The binder covered a mostly helical surface of a DUF86 domain-containing protein from Bradyrhizobium, where two helices and their connecting loop present hydrophobic side chains bordered by charged and polar ones.

Target sequence: MAPSKTPAIRLLHIIGEAEAINRALDGVLRMDFEDSWVLQRAVEHGLLIISEAAKSLPSDLKDNAPNVAWRKIETLGNFLRHEYRDVDPELIWSITQDYLPNFLAAVRLLAESLREVESV

The starting design was a helical minibinder of 80 residues: LRRRIRRVSRQIRRVERRVRRGNSREMRAFRAYMFAPASISPEEEEARLARFNEVPAQATPISRRLQRLEALRAALVALL

In silico complex, binder last:
Amino acid sequence: MAPSKTPAIRLLHIIGEAEAINRALDGVLRMDFEDSWVLQRAVEHGLLIISEAAKSLPSDLKDNAPNVAWRKIETLGNFLRHEYRDVDPELIWSITQDYLPNFLAAVRLLAESLREVESV
Amino acid sequence: LRRRIRRVSRQIRRVERRVRRGNSREMRAFRAYMFAPASISPEEEEARLARFNEVPAQATPISRRLQRLEALRAALVALL
């Protein structure tokens, strides 16, 4: 039976948003990011979008893809959503550099596996 | 009037210091969870998440107090 299009669409949405963050930071140095209120807010918003999309995925899909750090991206969204919080730009930068690339790679592999099942 | 403004400003600085301390604790716990090495045990990962979850959202009630104090200060300044 073919997988639901809704989870595949959500995975593509996650991939697209992560790629948009990467494009926004292409050629950007850490100190430039730390001095740019606009970039900080754009990246934070993109991470929130990714977190919400991840939370909306079926739990059985996530349980069968344990190589994706689902709980971490969901926890990140909860952390960023705290009212009146000023998040340290260094933390956001570290997330984009040290966490996001591996998360994106794992989500891409999951999305490819769903397309291969559908084609068979 | 100016004495009242100075008193409210001192209260704002006190509340701001408390917010910074609470944010530092929460952020340290979050960093410990988020960037834990791949080599840690699942039990240690759960413990780090639990420590983060135990840090209360300390900013929420303190931030509301800070907002009220800043609004009061602005109102007092407008009367000068």

All structures and effects on binding described here were computed from models of the complex, not measured. Each variant was built on and compared with the working design, meaning the best design up to that point.

The first variant changed Met34 to Val in the binder's first helix. The methionine lay against target Lys72 and Tyr99 and made a backbone hydrogen bond to Lys72. Predicted affinity decreased, and no reliable model of the complex emerged. Valine, which is short and poorly suited to helices, may have been unable to fill the same space.

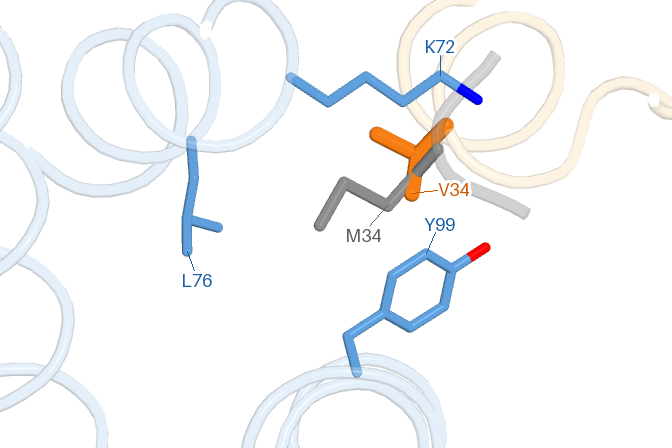
Binder Met34 to Val, with the old side chain in gray, the new one in orange, and target Lys72, Leu76 and Tyr99 in blue. In every panel, a dashed line is a polar contact in that particular model; the text follows the consensus of the predictions, so the two can differ.

Asn23 to Asp was paired with Phe35 to Arg. Asn23 had no consistent partner, whereas Phe35 rested on target Leu91, Ser94, Ile95 and Asp98. The pair was predicted to impair binding, and the binder could not be placed with confidence. A charge on that largely hydrophobic patch was a plausible cause, although neither mutation was tested alone.

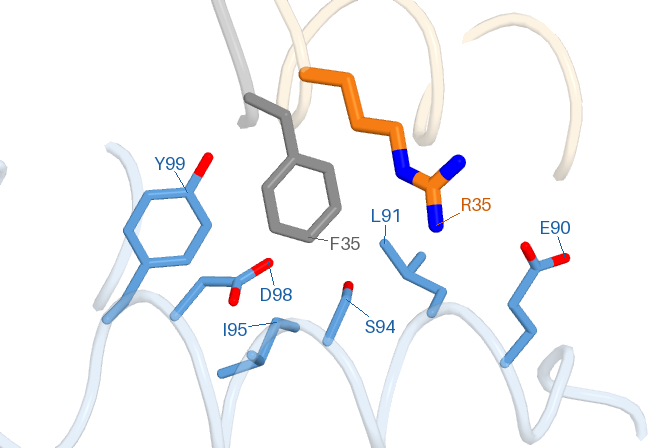
Binder Phe35 to Arg, near target Leu91, Ser94, Ile95 and Asp98.

In the binder's second helix, Glu45 to Trp replaced a residue that only grazed target Arg71 and Lys72. Predicted affinity fell. With no trustworthy pose to inspect, one could only suspect that the bulky indole fitted poorly beside these basic residues.

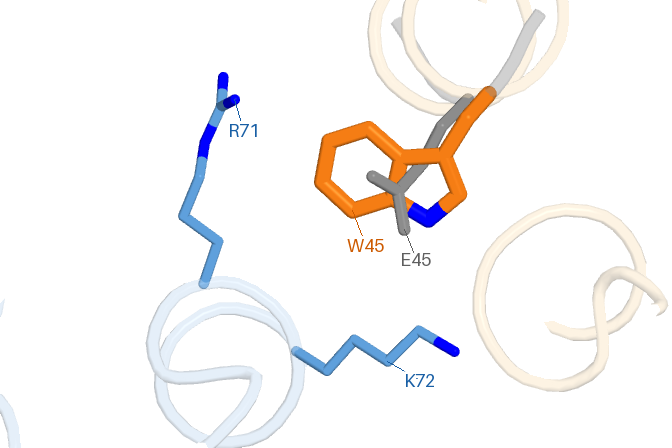
Binder Glu45 to Trp, beside target Arg71 and Lys72.

Phe30 to Tyr added a hydroxyl to a ring nestled among target Thr75, Leu76, Phe79 and Leu91. This was predicted to impair binding, so the starting sequence remained the working design. The new arrangement was uncertain, but burying a hydroxyl without a hydrogen-bond partner is generally costly and may have been so here.

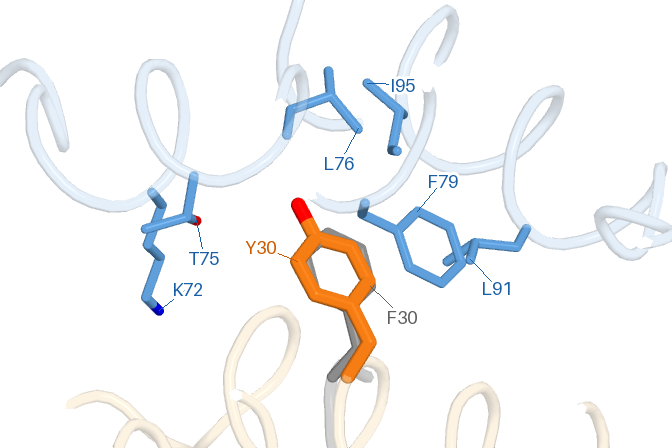
Binder Phe30 to Tyr, among target Thr75, Leu76, Phe79 and Leu91.

The next variant combined Glu26 to Leu with Met34 to Phe. Glu26 touched target Phe79, hydrogen-bonded to His82 and formed a salt bridge with Arg85, while Met34 met target Lys72 and Tyr99. Predicted affinity increased, and both mutations were carried forward. Leu26 gave up the polar bonds and lay against Phe79 and His82. Phe34 kept the methionine's contacts and also reached target Ile95. Elsewhere, binder Ala59 met target Tyr84, and binder Phe35 left target Asp98. Fuller hydrophobic packing probably helped, though neither mutation could be credited alone.

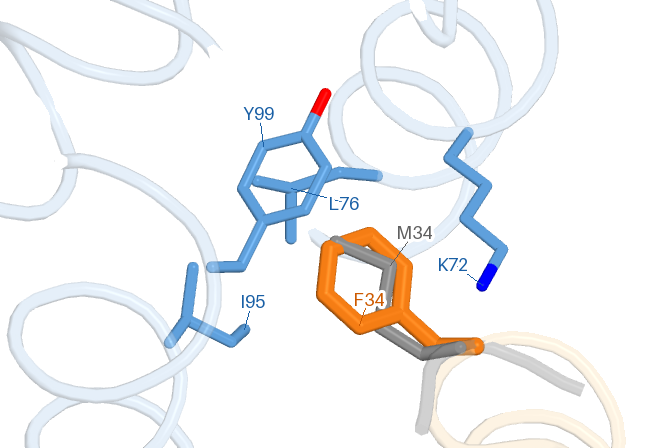
Binder Met34 to Phe, with target Lys72, Leu76, Ile95 and Tyr99.

Pro56 to Asn altered a second-helix residue that leaned on target His82. The mutation was predicted to improve binding and joined the working design. Asn56 kept that contact and added a hydrogen bond to the histidine, while binder Leu66, Gln67 and Glu70 engaged target Tyr84 in place of Ala59. The gain could have come from these contacts or from relieving the helix of a proline.

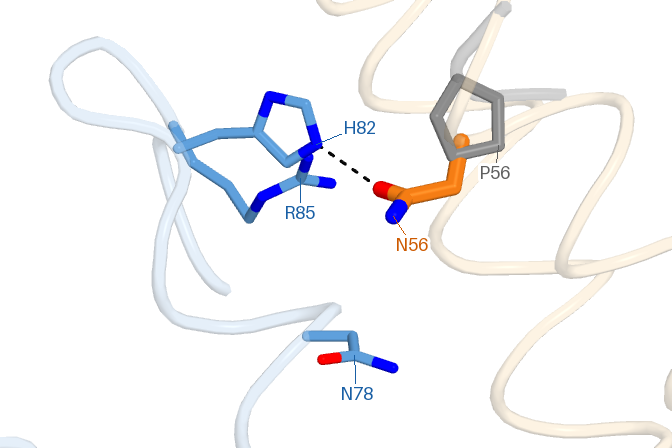
Binder Pro56 to Asn, near target Asn78, His82 and Arg85.

Ser63 to Ile enlarged a side chain that only brushed target His82 and Tyr84. Predicted affinity was essentially unchanged, and serine stayed. Isoleucine settled against both rings, but perhaps at a site too exposed for packing to count for much.

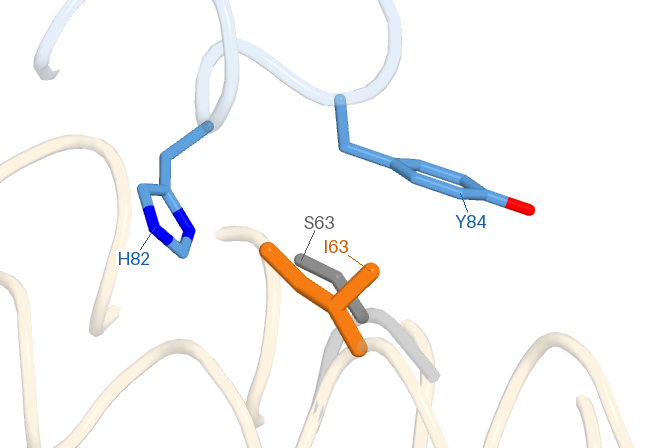
Binder Ser63 to Ile, beside target His82 and Tyr84.

Ser63 to Tyr put an aromatic ring at the same lightly engaged position. This made no appreciable difference to predicted binding and was not kept. Tyrosine contacted target His82, Tyr84 and Arg85 and hydrogen-bonded to the arginine, so added contacts alone were a poor guide to the outcome.

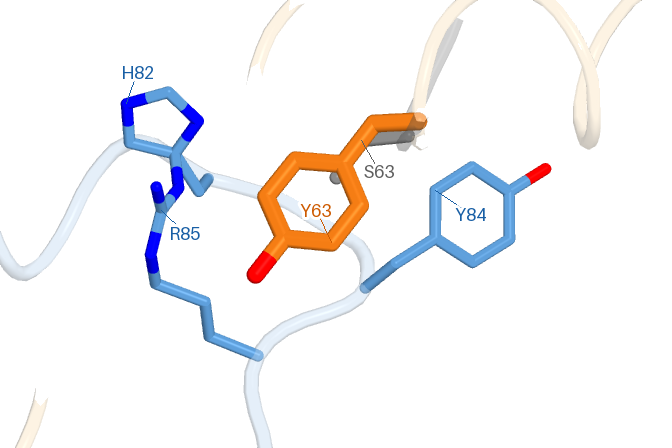
Binder Ser63 to Tyr, with target His82, Tyr84 and Arg85.

Arg31 to Gly and Tyr33 to Ser were made together. Arg31 formed salt bridges with target Asp88 and Glu90 and lay on Leu91, while Tyr33 covered target Lys72 and Thr75. Predicted affinity decreased sharply. Gly31 held no lasting contact, and Ser33 scarcely reached Lys72. The lost packing and charge pairing probably both mattered, and glycine may have loosened the helix, but each mutation's share was unresolved.

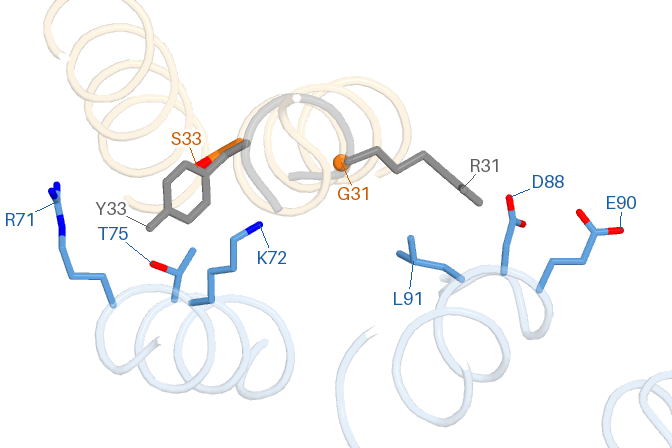
Binder Arg31 to Gly and Tyr33 to Ser, with target Lys72, Thr75, Asp88, Glu90 and Leu91.

Leu26 to Gln placed a polar side chain where leucine met target Phe79 and His82. Predicted affinity held about steady, and leucine was retained. Gln26 traded that packing for a hydrogen bond to target Arg85, which binder Asn56 now also bonded. The two kinds of interaction may have been of similar worth here.

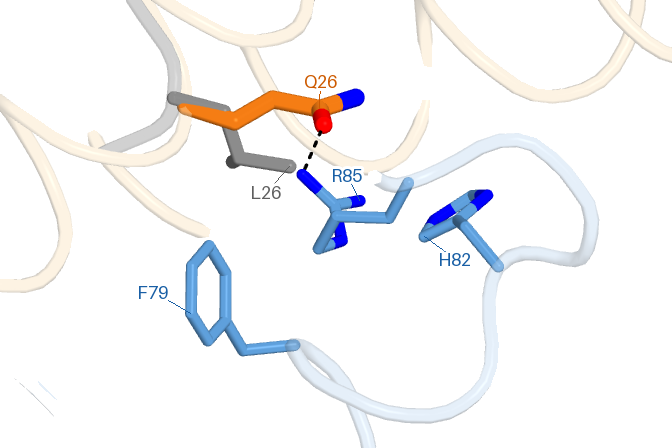
Binder Leu26 to Gln, near target Phe79, His82 and Arg85.

Gln67 to Asn shortened a side chain resting on target Tyr84. The mutation was predicted to be neutral and was set aside. Asn67 still touched the ring and hydrogen-bonded to target Glu83 and Tyr84, but those bonds may have done little more than replace bonds to water.

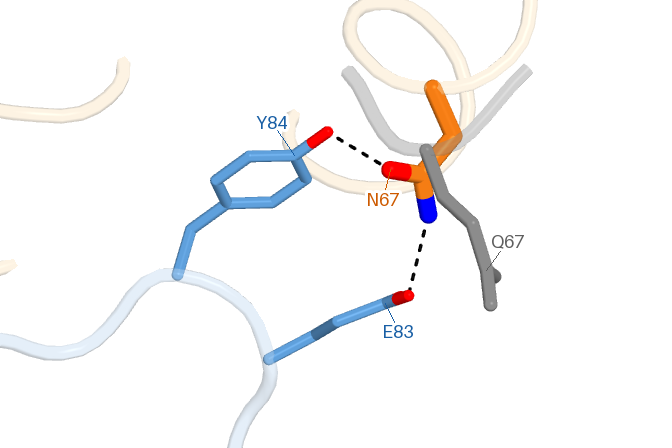
Binder Gln67 to Asn, beside target Glu83 and Tyr84.

Glu45 to Ala removed the carboxylate that skirted target Arg71 and Lys72. Predicted binding was much the same, and glutamate stayed. Alanine made no persistent contact, which suggested that tryptophan's earlier penalty had come from its bulk more than from the loss of charge.

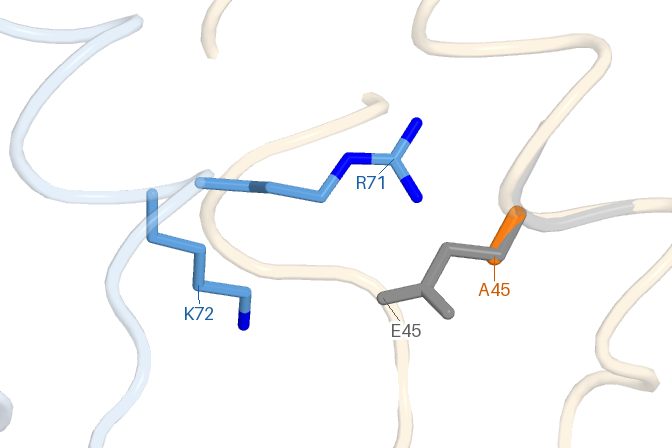
Binder Glu45 to Ala, near target Arg71 and Lys72.

Asn56 to Leu replaced the amide that touched and hydrogen-bonded to target His82. Predicted affinity increased, and this variant became the working design. Leu56 lay against His82 without the hydrogen bond, while binder Asn23 gained one to that histidine. Binder Leu66, Gln67 and Glu70 lost their contacts with target Tyr84. Proline, asparagine and leucine are progressively better helix formers, so a steadier helix beside His82 could explain both gains at this position.

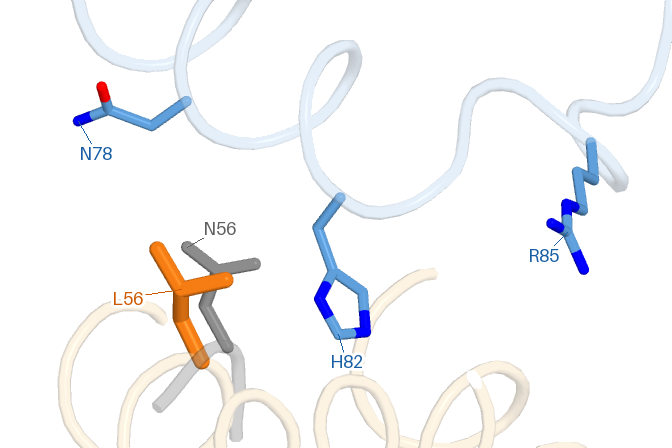
Binder Asn56 to Leu, with target Asn78, His82 and Arg85.

Met27 to Tyr was combined with Arg31 to Lys. Met27 contacted target Phe79 and Asp88, and Arg31 paired with target Asp88 and Glu90 while touching Leu91. Predicted affinity hardly moved, and neither mutation was adopted. Tyr27 added contact with Leu91 and a hydrogen bond to Asp88, whereas Lys31 kept only Leu91. A hydrogen bond from binder Ser63 to target His82 also disappeared. Gains and losses may have cancelled.

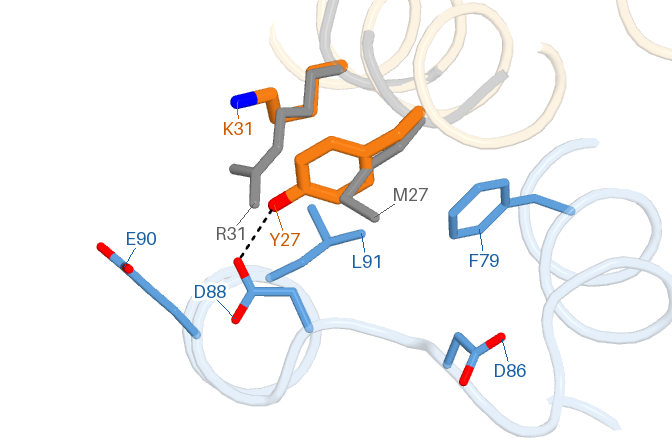
Binder Met27 to Tyr and Arg31 to Lys, with target Phe79, Asp88, Glu90 and Leu91.

Leu26 to Phe enlarged the side chain lying on target Phe79 and His82. It was predicted to impair binding. Phenylalanine touched the same two residues, but binder Asn23 and Ser63 lost their hydrogen bonds to His82, and Asn23 parted from target Glu83. Since the slimmer glutamine had been tolerated, the ring may have crowded its neighbors.

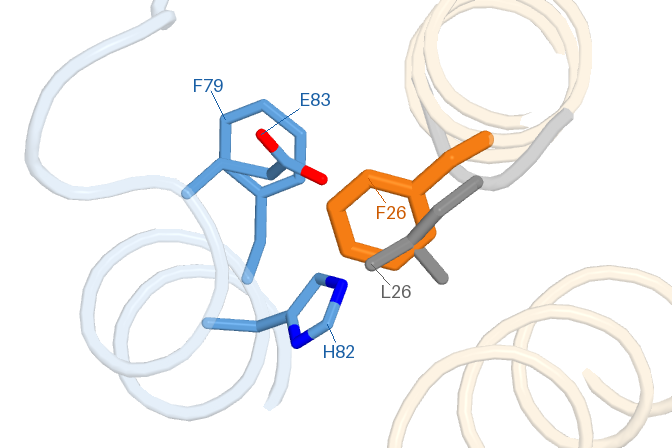
Binder Leu26 to Phe, near target Phe79, His82 and Glu83.

Thr60 to Gln lengthened a residue in marginal contact with target His82. Predicted affinity stayed level, and threonine remained. Glutamine engaged the histidine no more closely, and a new contact between binder Met27 and target Val87 brought no evident benefit.

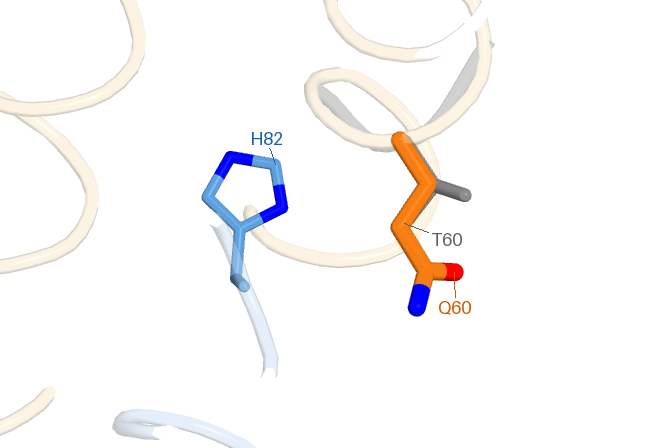
Binder Thr60 to Gln, beside target His82.

Tyr33 to Leu exchanged the ring spanning target Lys72 and Thr75 for a smaller hydrophobic group. Predicted affinity decreased. Leu33 reached only Thr75, binder Leu49 lost touch with that threonine, and binder Ser63 lost its bond to target His82. As serine had also largely let go of Lys72, a broad ring along the lysine's carbon chain probably mattered.

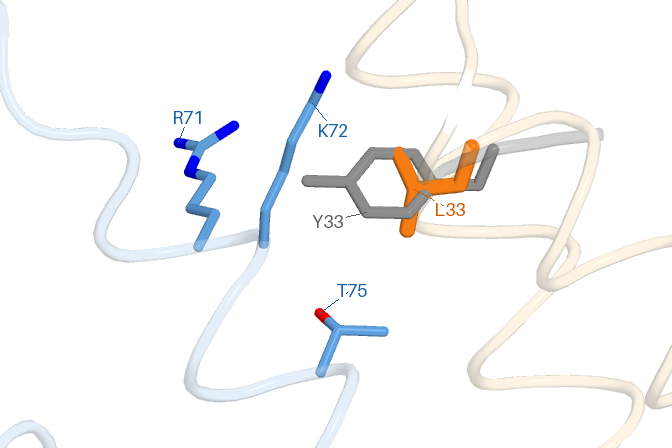
Binder Tyr33 to Leu, with target Arg71, Lys72 and Thr75.

The best design overall carried Glu26 to Leu, Met34 to Phe and Pro56 to Leu. Its interface was modelled with confidence, and its predicted binding was far better than that of the starting design.

Final sequence: LRRRIRRVSRQIRRVERRVRRGNSRLMRAFRAYFFAPASISPEEEEARLARFNEVLAQATPISRRLQRLEALRAALVALL

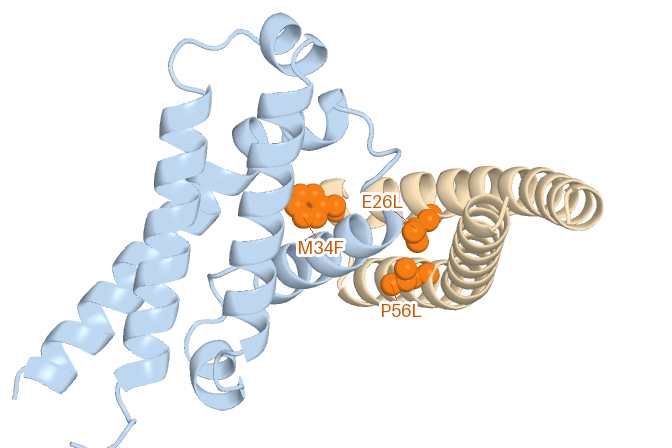
The whole final complex, with the target in pale blue, the binder in pale orange, and side chains that differ from the start as orange spheres.

Against this target, the predictions favored a hydrophobic, largely aromatic face on the binder's first helix. Phe30 sat among target Thr75, Leu76, Phe79, Leu91 and Ile95, and Tyr33 covered target Lys72 and Thr75. Phe34 reached target Lys72, Ile95 and Tyr99, and Phe35 lay on target Leu91, Ser94 and Ile95. Beside them, binder Met27 met target Phe79, binder Arg31 paired with target Asp88 and Glu90, and position 26 suited a medium-sized residue such as leucine or glutamine.

On the second helix, the predictions favored a helix-forming leucine at position 56, against target His82. Binder Leu49 and Phe52 extended the packing, and Glu45 and Glu46 paired with target Arg71 in the final model, although Glu45 had earlier seemed dispensable and the other three were never varied. Mutations at binder positions 60, 63 and 67 offered no advantage. The predictions argued against a hydroxyl on the ring at 30, smaller side chains at 33 or 34, and bulky rings at 26 or 45. Less certainly, since they appeared only in paired mutations, they also disfavored glycine at 31 and the combination of aspartate at 23 with arginine at 35.